# Mutating an antibody Fv against Elongin-B

The starting design is an antibody Fv whose heavy and light chains lie across a largely polar, acidic face of Elongin-B.

Target sequence: MDVFLMIRRKKLTIFTDAKDTTTVLELKKIIEGILKIPPQDQQLFNKDNTIMEDDRMLQDYGLTSATAKAQSPATVGLAVRESVDTFEHLELTPYSAPPDLPDVMKSQEANGQEQSS

Starting design: VH: EVQLQESGPSLVKPSQTLSLTCSVTGDSIKRRAWSWIRKFPGNKLEYMGYIFTDGILGYHPSLKSRISITRDTSKNQYYLQLNSVTTEDTATYYCASRSGRVWGAGTTVTVSS VL: DIVLTQSPATLSVTPGDSVSLSCRASQSVDYMLHWYQQKSHESPRLLIKYADMLQSGIPSRFSGSGSGTDFTLSINSVETEDFGMYFCQQSYSSSYTFGGGTKLEIK

All structures and effects on binding described here come from computation, and none has been observed experimentally. Antibody residues carry the prefix H: or L: and are numbered sequentially along each chain, while target residues have no prefix.

The heavy chain follows the target loop running from Asn49 to Arg56. In CDR-H1, H:Arg31 lies against Phe45 and Thr50 and hydrogen bonds to the main chain of Asn49 and Ile51. H:Arg32 rests on Ile51, and the backbone of H:Ala33 bonds to Glu53. In CDR-H2, H:Phe52 meets Arg56 and H:Thr53 meets Thr50, while H:Arg98 of CDR-H3 forms salt bridges with Glu53 and Asp55.

The light chain engages through CDR-L2. L:Tyr50 and L:Met53 cover Leu25, the backbone of L:Leu54 bonds to Gln40, and L:Ser56 hydrogen bonds to Asp41 and Arg81. Each mutant is compared with the parent sequence, meaning the best design up to that point.

## Phenylalanine in place of H:Arg98

Phenylalanine in place of H:Arg98 is predicted to be neutral. The salt bridges to Glu53 and Asp55 disappear, and the ring lies against Glu53 and Arg56 instead. Elsewhere, L:Met53 gains Pro39 while H:Arg31 leaves Phe45 and Thr50. Surface contact may compensate for the lost charge pairing, but with no net gain the arginine stays.

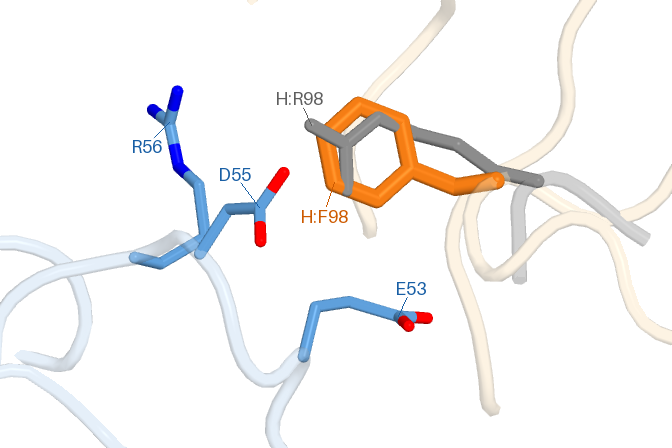
Phenylalanine in place of H:Arg98 beside Glu53, Asp55 and Arg56, with the old side chain in gray, the new one in orange and target residues in blue. Throughout, dashed lines are the polar contacts of just the one model drawn; the text follows the consensus of the predictions, so the two can differ.

## Tyrosine in place of H:Arg31

With tyrosine in place of H:Arg31, predicted binding is weaker. The main-chain bond to Ile51 survives and the ring touches Asn49, but the hydrogen bond to the Asn49 backbone goes, along with the contacts to Phe45 and Thr50. A rigid, uncharged ring probably suits this loop less well than a flexible cation does. The parent sequence is unchanged.

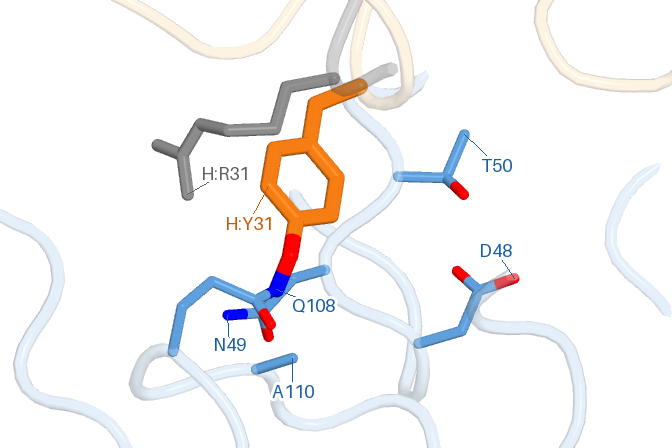
Tyrosine in place of H:Arg31 near Asp48, Asn49, Thr50, Gln108 and Ala110, with the old binder superimposed on the new pose.

## Glutamine in place of H:Ser99 and arginine in place of L:Ser56

Together, glutamine in place of H:Ser99 and arginine in place of L:Ser56 are expected to enhance affinity. Where H:Ser99 only grazes Glu53, the longer glutamine lies against it and hydrogen bonds to Asp55. L:Arg56 trades the serine's hydrogen bonds for a salt bridge to Asp41 and contact with Gln40, though it also brings a positive charge close to Arg81. Both side chains reach acidic partners, and this mutant cannot tell us which matters more. It becomes the parent sequence.

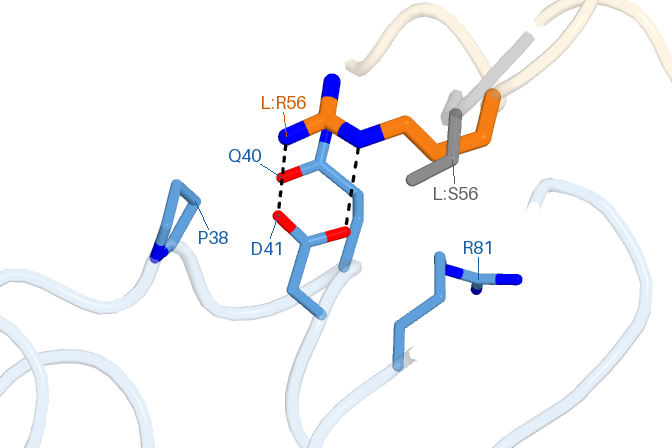
Arginine in place of L:Ser56, shown with Pro38, Gln40, Asp41 and Arg81.

## Phenylalanine in place of L:Tyr50

Phenylalanine in place of L:Tyr50 leaves predicted affinity essentially unchanged. The ring still covers Leu25, Asp54 and Asp55, and only the hydrogen bond to the Asp55 backbone is lost. The hydroxyl therefore seems to add little, perhaps because water is an equally good partner for it. Tyrosine is retained.

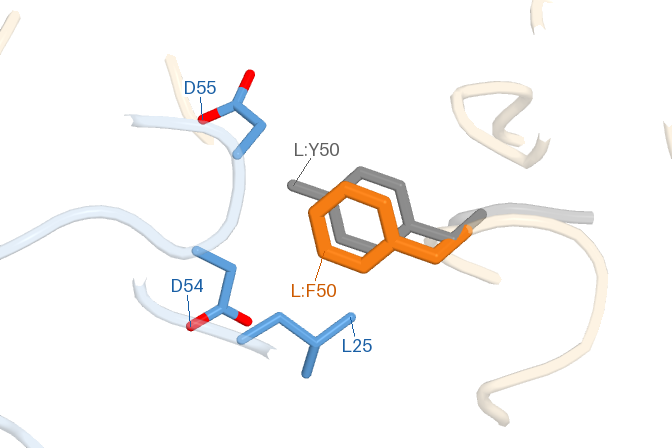
Phenylalanine in place of L:Tyr50, shown with Leu25, Asp54 and Asp55.

## Proline in place of H:Gln99

Proline in place of H:Gln99 is predicted to be deleterious. It hardly reaches Glu53 and cannot hydrogen bond to Asp55, and L:Arg56 also loses Gln40. New contacts appear, including a salt bridge from L:Lys49 to Asp54, without making up the difference. The cost may lie in the shorter side chain or in the constraint proline puts on CDR-H3. Glutamine stays.

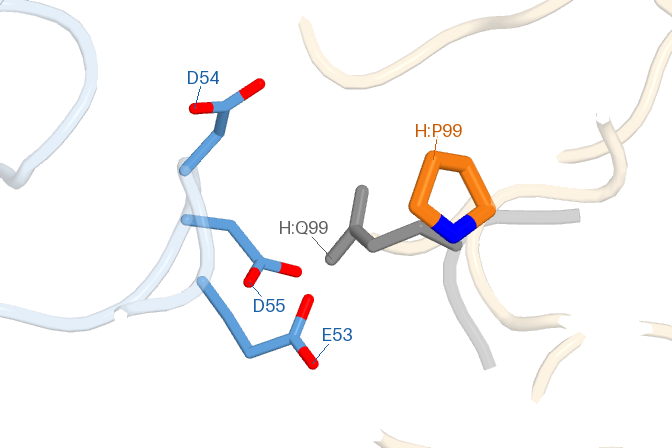
Proline in place of H:Gln99, shown with Glu53, Asp54 and Asp55.

## Asparagine in place of L:Met32

The predicted effect of asparagine in place of L:Met32 is neutral. The methionine in CDR-L1 leans on Asp55, whereas asparagine makes no lasting contact with the target. A nonpolar side chain against an aspartate is plausibly worth little to begin with. The mutation is not carried forward.

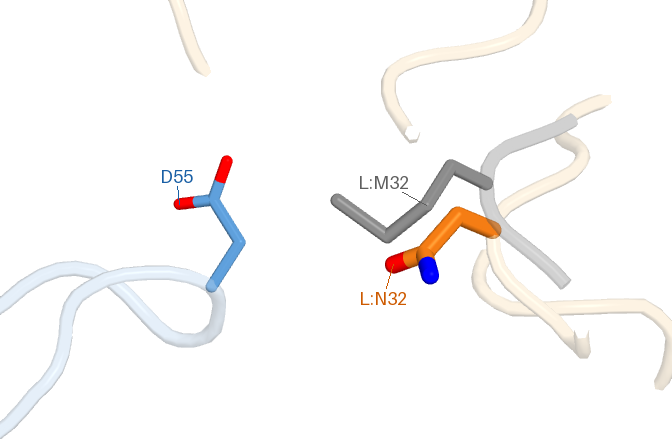
Asparagine in place of L:Met32, shown with Asp55.

## Leucine in place of H:Arg31

Leucine in place of H:Arg31 is expected to reduce affinity. In the current parent sequence the arginine's steady contact is its main-chain bond to Ile51, which leucine keeps while also touching Thr50. The contacts thus do not explain the loss. Since tyrosine and leucine both remove a positive charge, longer-range attraction to this acidic face is a reasonable guess. Arginine remains.

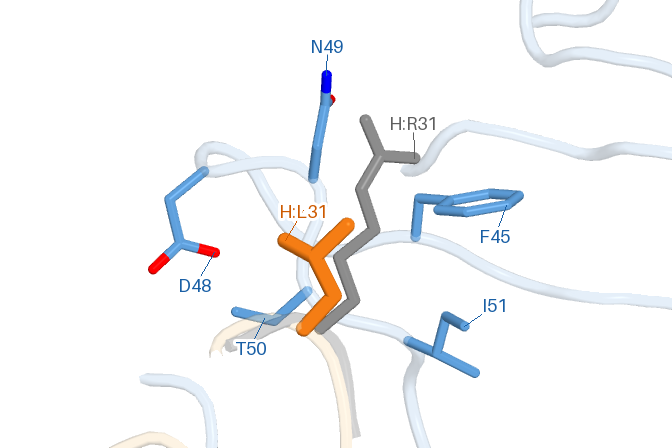
Leucine in place of H:Arg31, shown with Phe45, Asp48, Asn49, Thr50 and Ile51.

## Tyrosine in place of H:Phe52

Predicted binding is stronger with tyrosine in place of H:Phe52. The ring keeps its place on Arg56 and now meets Glu53 too, a charged setting that may suit its polar edge. H:Ala33 and H:Arg98 also settle against Glu53, and H:Asp54 forms a salt bridge with Arg56. In exchange, H:Gln99 loses its hold on Glu53 and Asp55, and L:Tyr50 its bond to the Asp55 backbone. The benefit seems to come from a local repacking around Glu53 and Arg56. This mutant is the new parent sequence.

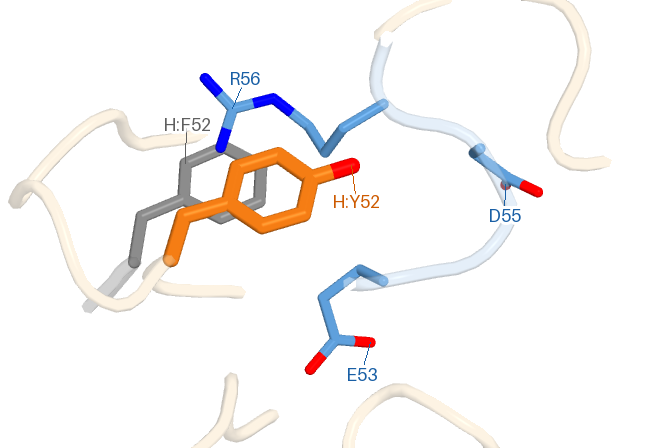
Tyrosine in place of H:Phe52, shown with Glu53, Asp55 and Arg56.

## Proline in place of H:Arg98

For proline in place of H:Arg98, the prediction is weaker binding. The arginine lies along Glu53 and pairs with both Glu53 and Asp55, while proline has no persistent target contact. Phenylalanine was tolerated here in the starting design, so charge alone is an unlikely explanation. The position probably needs a side chain large enough to reach the target, and proline may also distort the loop. Arginine is kept.

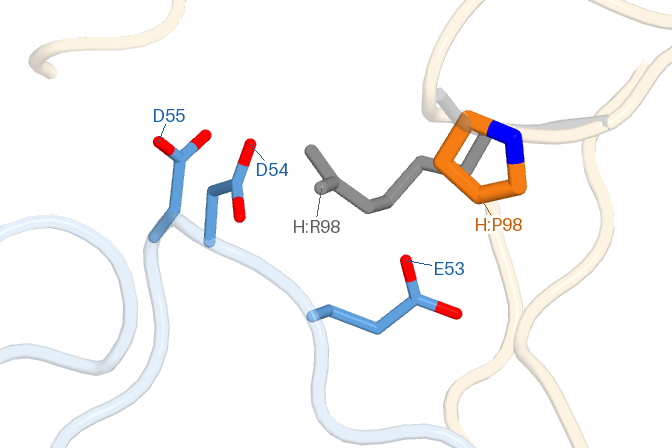
Proline in place of H:Arg98, shown with Glu53, Asp54 and Asp55.

## Alanine in place of H:Arg31 and arginine in place of H:Gln99

Combining alanine in place of H:Arg31 with arginine in place of H:Gln99 is predicted to be strongly deleterious. In the parent sequence, H:Arg31 bonds to the main chain of Asn49 and Ile51, and H:Gln99 just brushes Glu53. The mutant cannot be placed reliably on the target, so its contacts cannot be interpreted. The result agrees with the other replacements of H:Arg31, but either mutation could be responsible. Neither is kept.

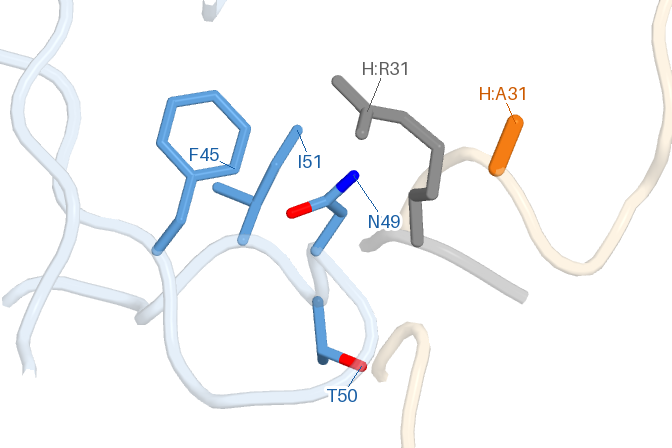
Alanine in place of H:Arg31, shown with Phe45, Asn49, Thr50 and Ile51.

## Asparagine in place of H:Thr53 and serine in place of L:Arg56

Asparagine in place of H:Thr53, paired with serine in place of L:Arg56, is predicted to be neutral. Asparagine sits against Thr50 as threonine does. The restored serine still touches Arg81 but gives up Gln40 and the salt bridge to Asp41, while relieving the close approach of like charges. H:Arg101 also loses a salt bridge to Asp85, and L:Met32 its contact with Asp55. L:Arg56 may be dispensable here, although the two mutations could be offsetting each other. The parent sequence stands.

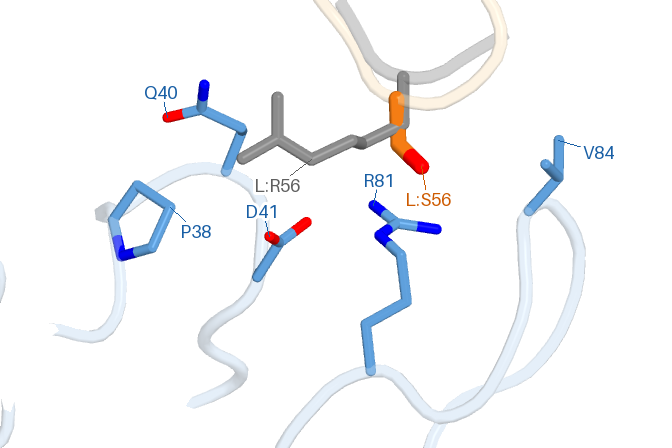
Serine in place of L:Arg56, shown with Pro38, Gln40, Asp41, Arg81 and Val84.

## Threonine in place of L:Tyr50

Threonine in place of L:Tyr50 is expected to reduce affinity. It reaches Leu25 but loses Asp54 and Asp55, including the tyrosine's hydrogen bond to the latter. L:Leu54 also loses its bond to Gln40, and H:Ala33 and H:Tyr52 come away from Glu53. Set beside the neutral phenylalanine mutant, this suggests that the useful feature is a ring broad enough to span the patch. Tyrosine stays.

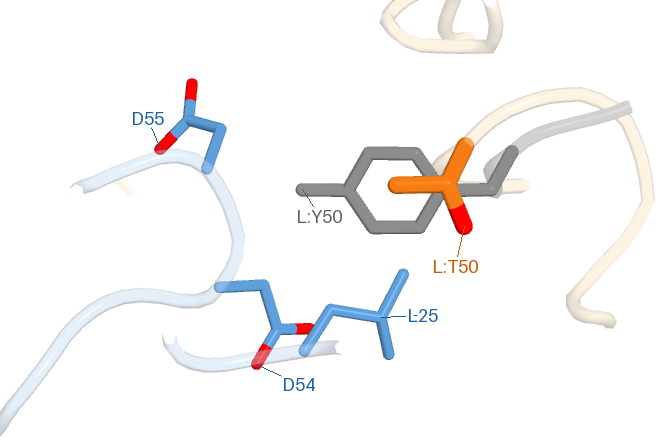
Threonine in place of L:Tyr50, shown with Leu25, Asp54 and Asp55.

## Tryptophan in place of L:Tyr31

Predicted binding weakens with tryptophan in place of L:Tyr31. The tyrosine only skims Thr23, Leu25 and Glu26, and the larger indole finds no stable contact at all. Across the interface, H:Ala33 and H:Tyr52 lose Glu53 as H:Gln99 regains it. The small local change hardly explains the outcome, though the extra bulk may shift how the Fv sits. The mutation is dropped.

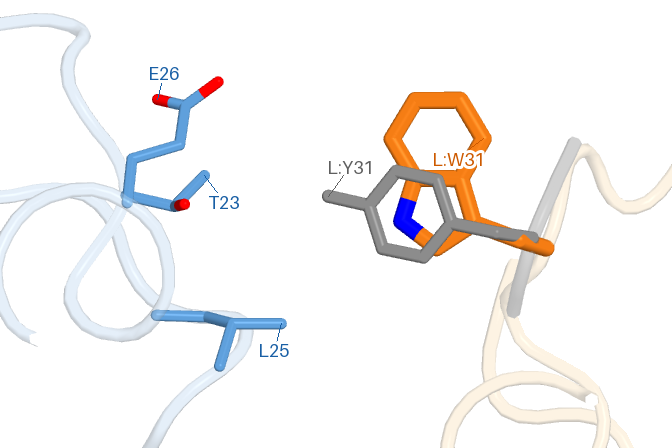
Tryptophan in place of L:Tyr31, shown with Thr23, Leu25 and Glu26.

## Histidine in place of H:Tyr52

Histidine in place of H:Tyr52 is predicted to be deleterious. It stays against Arg56 and adds a hydrogen bond to it, but no longer reaches Glu53. H:Ala33 also loses its packing against Glu53, which H:Gln99 picks up. The new bond apparently cannot replace the coverage of the larger ring, and tyrosine is retained.

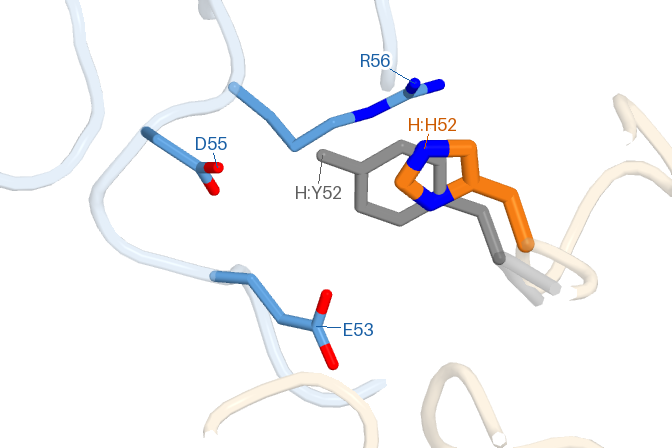
Histidine in place of H:Tyr52, shown with Glu53, Asp55 and Arg56.

## Glutamine in place of H:Tyr52

Glutamine in place of H:Tyr52 is expected to reduce affinity sharply. It hydrogen bonds to Arg56 but lies against neither Arg56 nor Glu53. H:Ala33 and H:Arg98 lose their packing against Glu53, and H:Arg101 its bond to the Val84 backbone. With phenylalanine and histidine, this points to a need for a flat aromatic face on the arginine, ideally one that extends to Glu53. The parent sequence keeps its tyrosine.

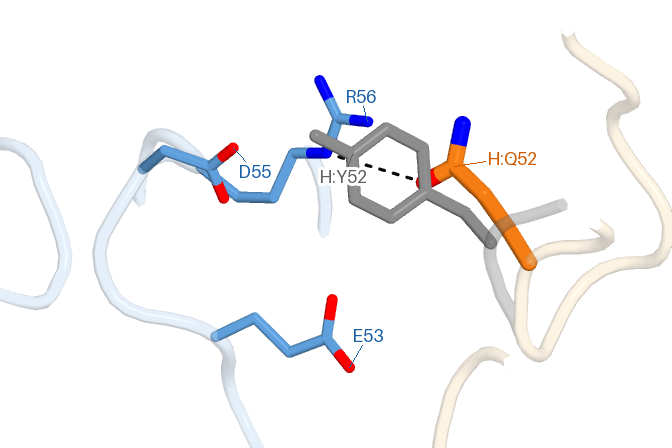
Glutamine in place of H:Tyr52, shown with Glu53, Asp55 and Arg56.

## Serine in place of H:Thr53

Serine in place of H:Thr53 is predicted to be beneficial. Threonine presses against Thr50, whereas serine only lightly touches Thr50 and Tyr61, so added contact does not account for the gain. Removing the branching methyl group may let CDR-H2 sit more comfortably. The mutation is carried forward.

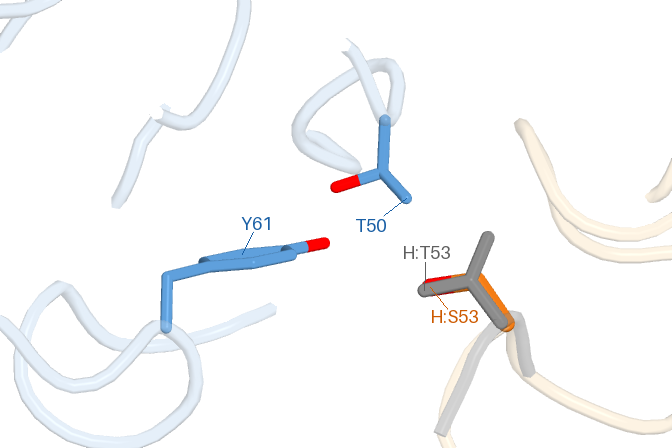
Serine in place of H:Thr53, shown with Thr50 and Tyr61.

## The final design

The best design carries H:Tyr52, H:Ser53, H:Gln99 and L:Arg56. Its predicted binding is much stronger than that of the starting design, and its interface is modelled with confidence.

Final design: VH: EVQLQESGPSLVKPSQTLSLTCSVTGDSIKRRAWSWIRKFPGNKLEYMGYIYSDGILGYHPSLKSRISITRDTSKNQYYLQLNSVTTEDTATYYCASRQGRVWGAGTTVTVSS VL: DIVLTQSPATLSVTPGDSVSLSCRASQSVDYMLHWYQQKSHESPRLLIKYADMLQRGIPSRFSGSGSGTDFTLSINSVETEDFGMYFCQQSYSSSYTFGGGTKLEIK

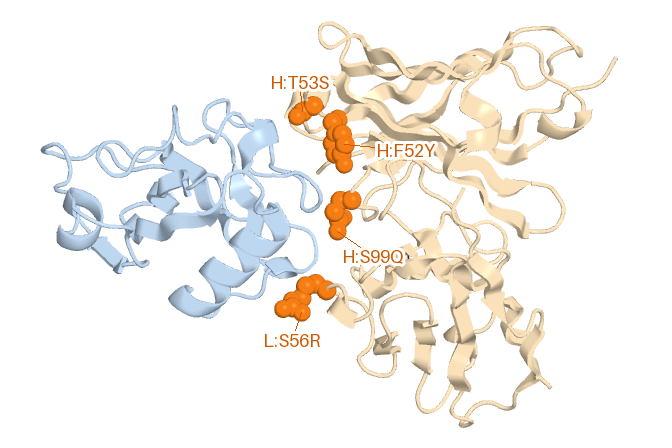
The whole final complex, with the target in pale blue, the binder in pale orange and the side chains that differ from the start as orange spheres.

## What Elongin-B wants from a binder

The predictions favor an interface centered on the target's Glu53 to Arg56, with an aromatic ring from each chain. At H:52, tyrosine does best, covering Glu53 and Arg56 with H:Asp54 paired to Arg56 alongside. At L:50, either tyrosine or phenylalanine spans Leu25, Asp54 and Asp55. H:98 appears to need a large side chain that reaches Glu53, with or without a charge.

Along the adjoining loop, CDR-H1 holds Ile51 and Glu53 through backbone hydrogen bonds, and the predictions prefer arginine at H:31 and a small serine at H:53. Glutamine at H:99 and arginine at L:56 are favored as a pair, with their separate contributions unresolved, while L:32 tolerates the loss of its contact.

The predictions argue against proline at H:98 or H:99, uncharged replacements for H:Arg31, tryptophan at L:31, and smaller polar side chains in place of the rings at H:52 and L:50. Even on this charged surface, they favor broad aromatic contact at those two positions over an isolated hydrogen bond.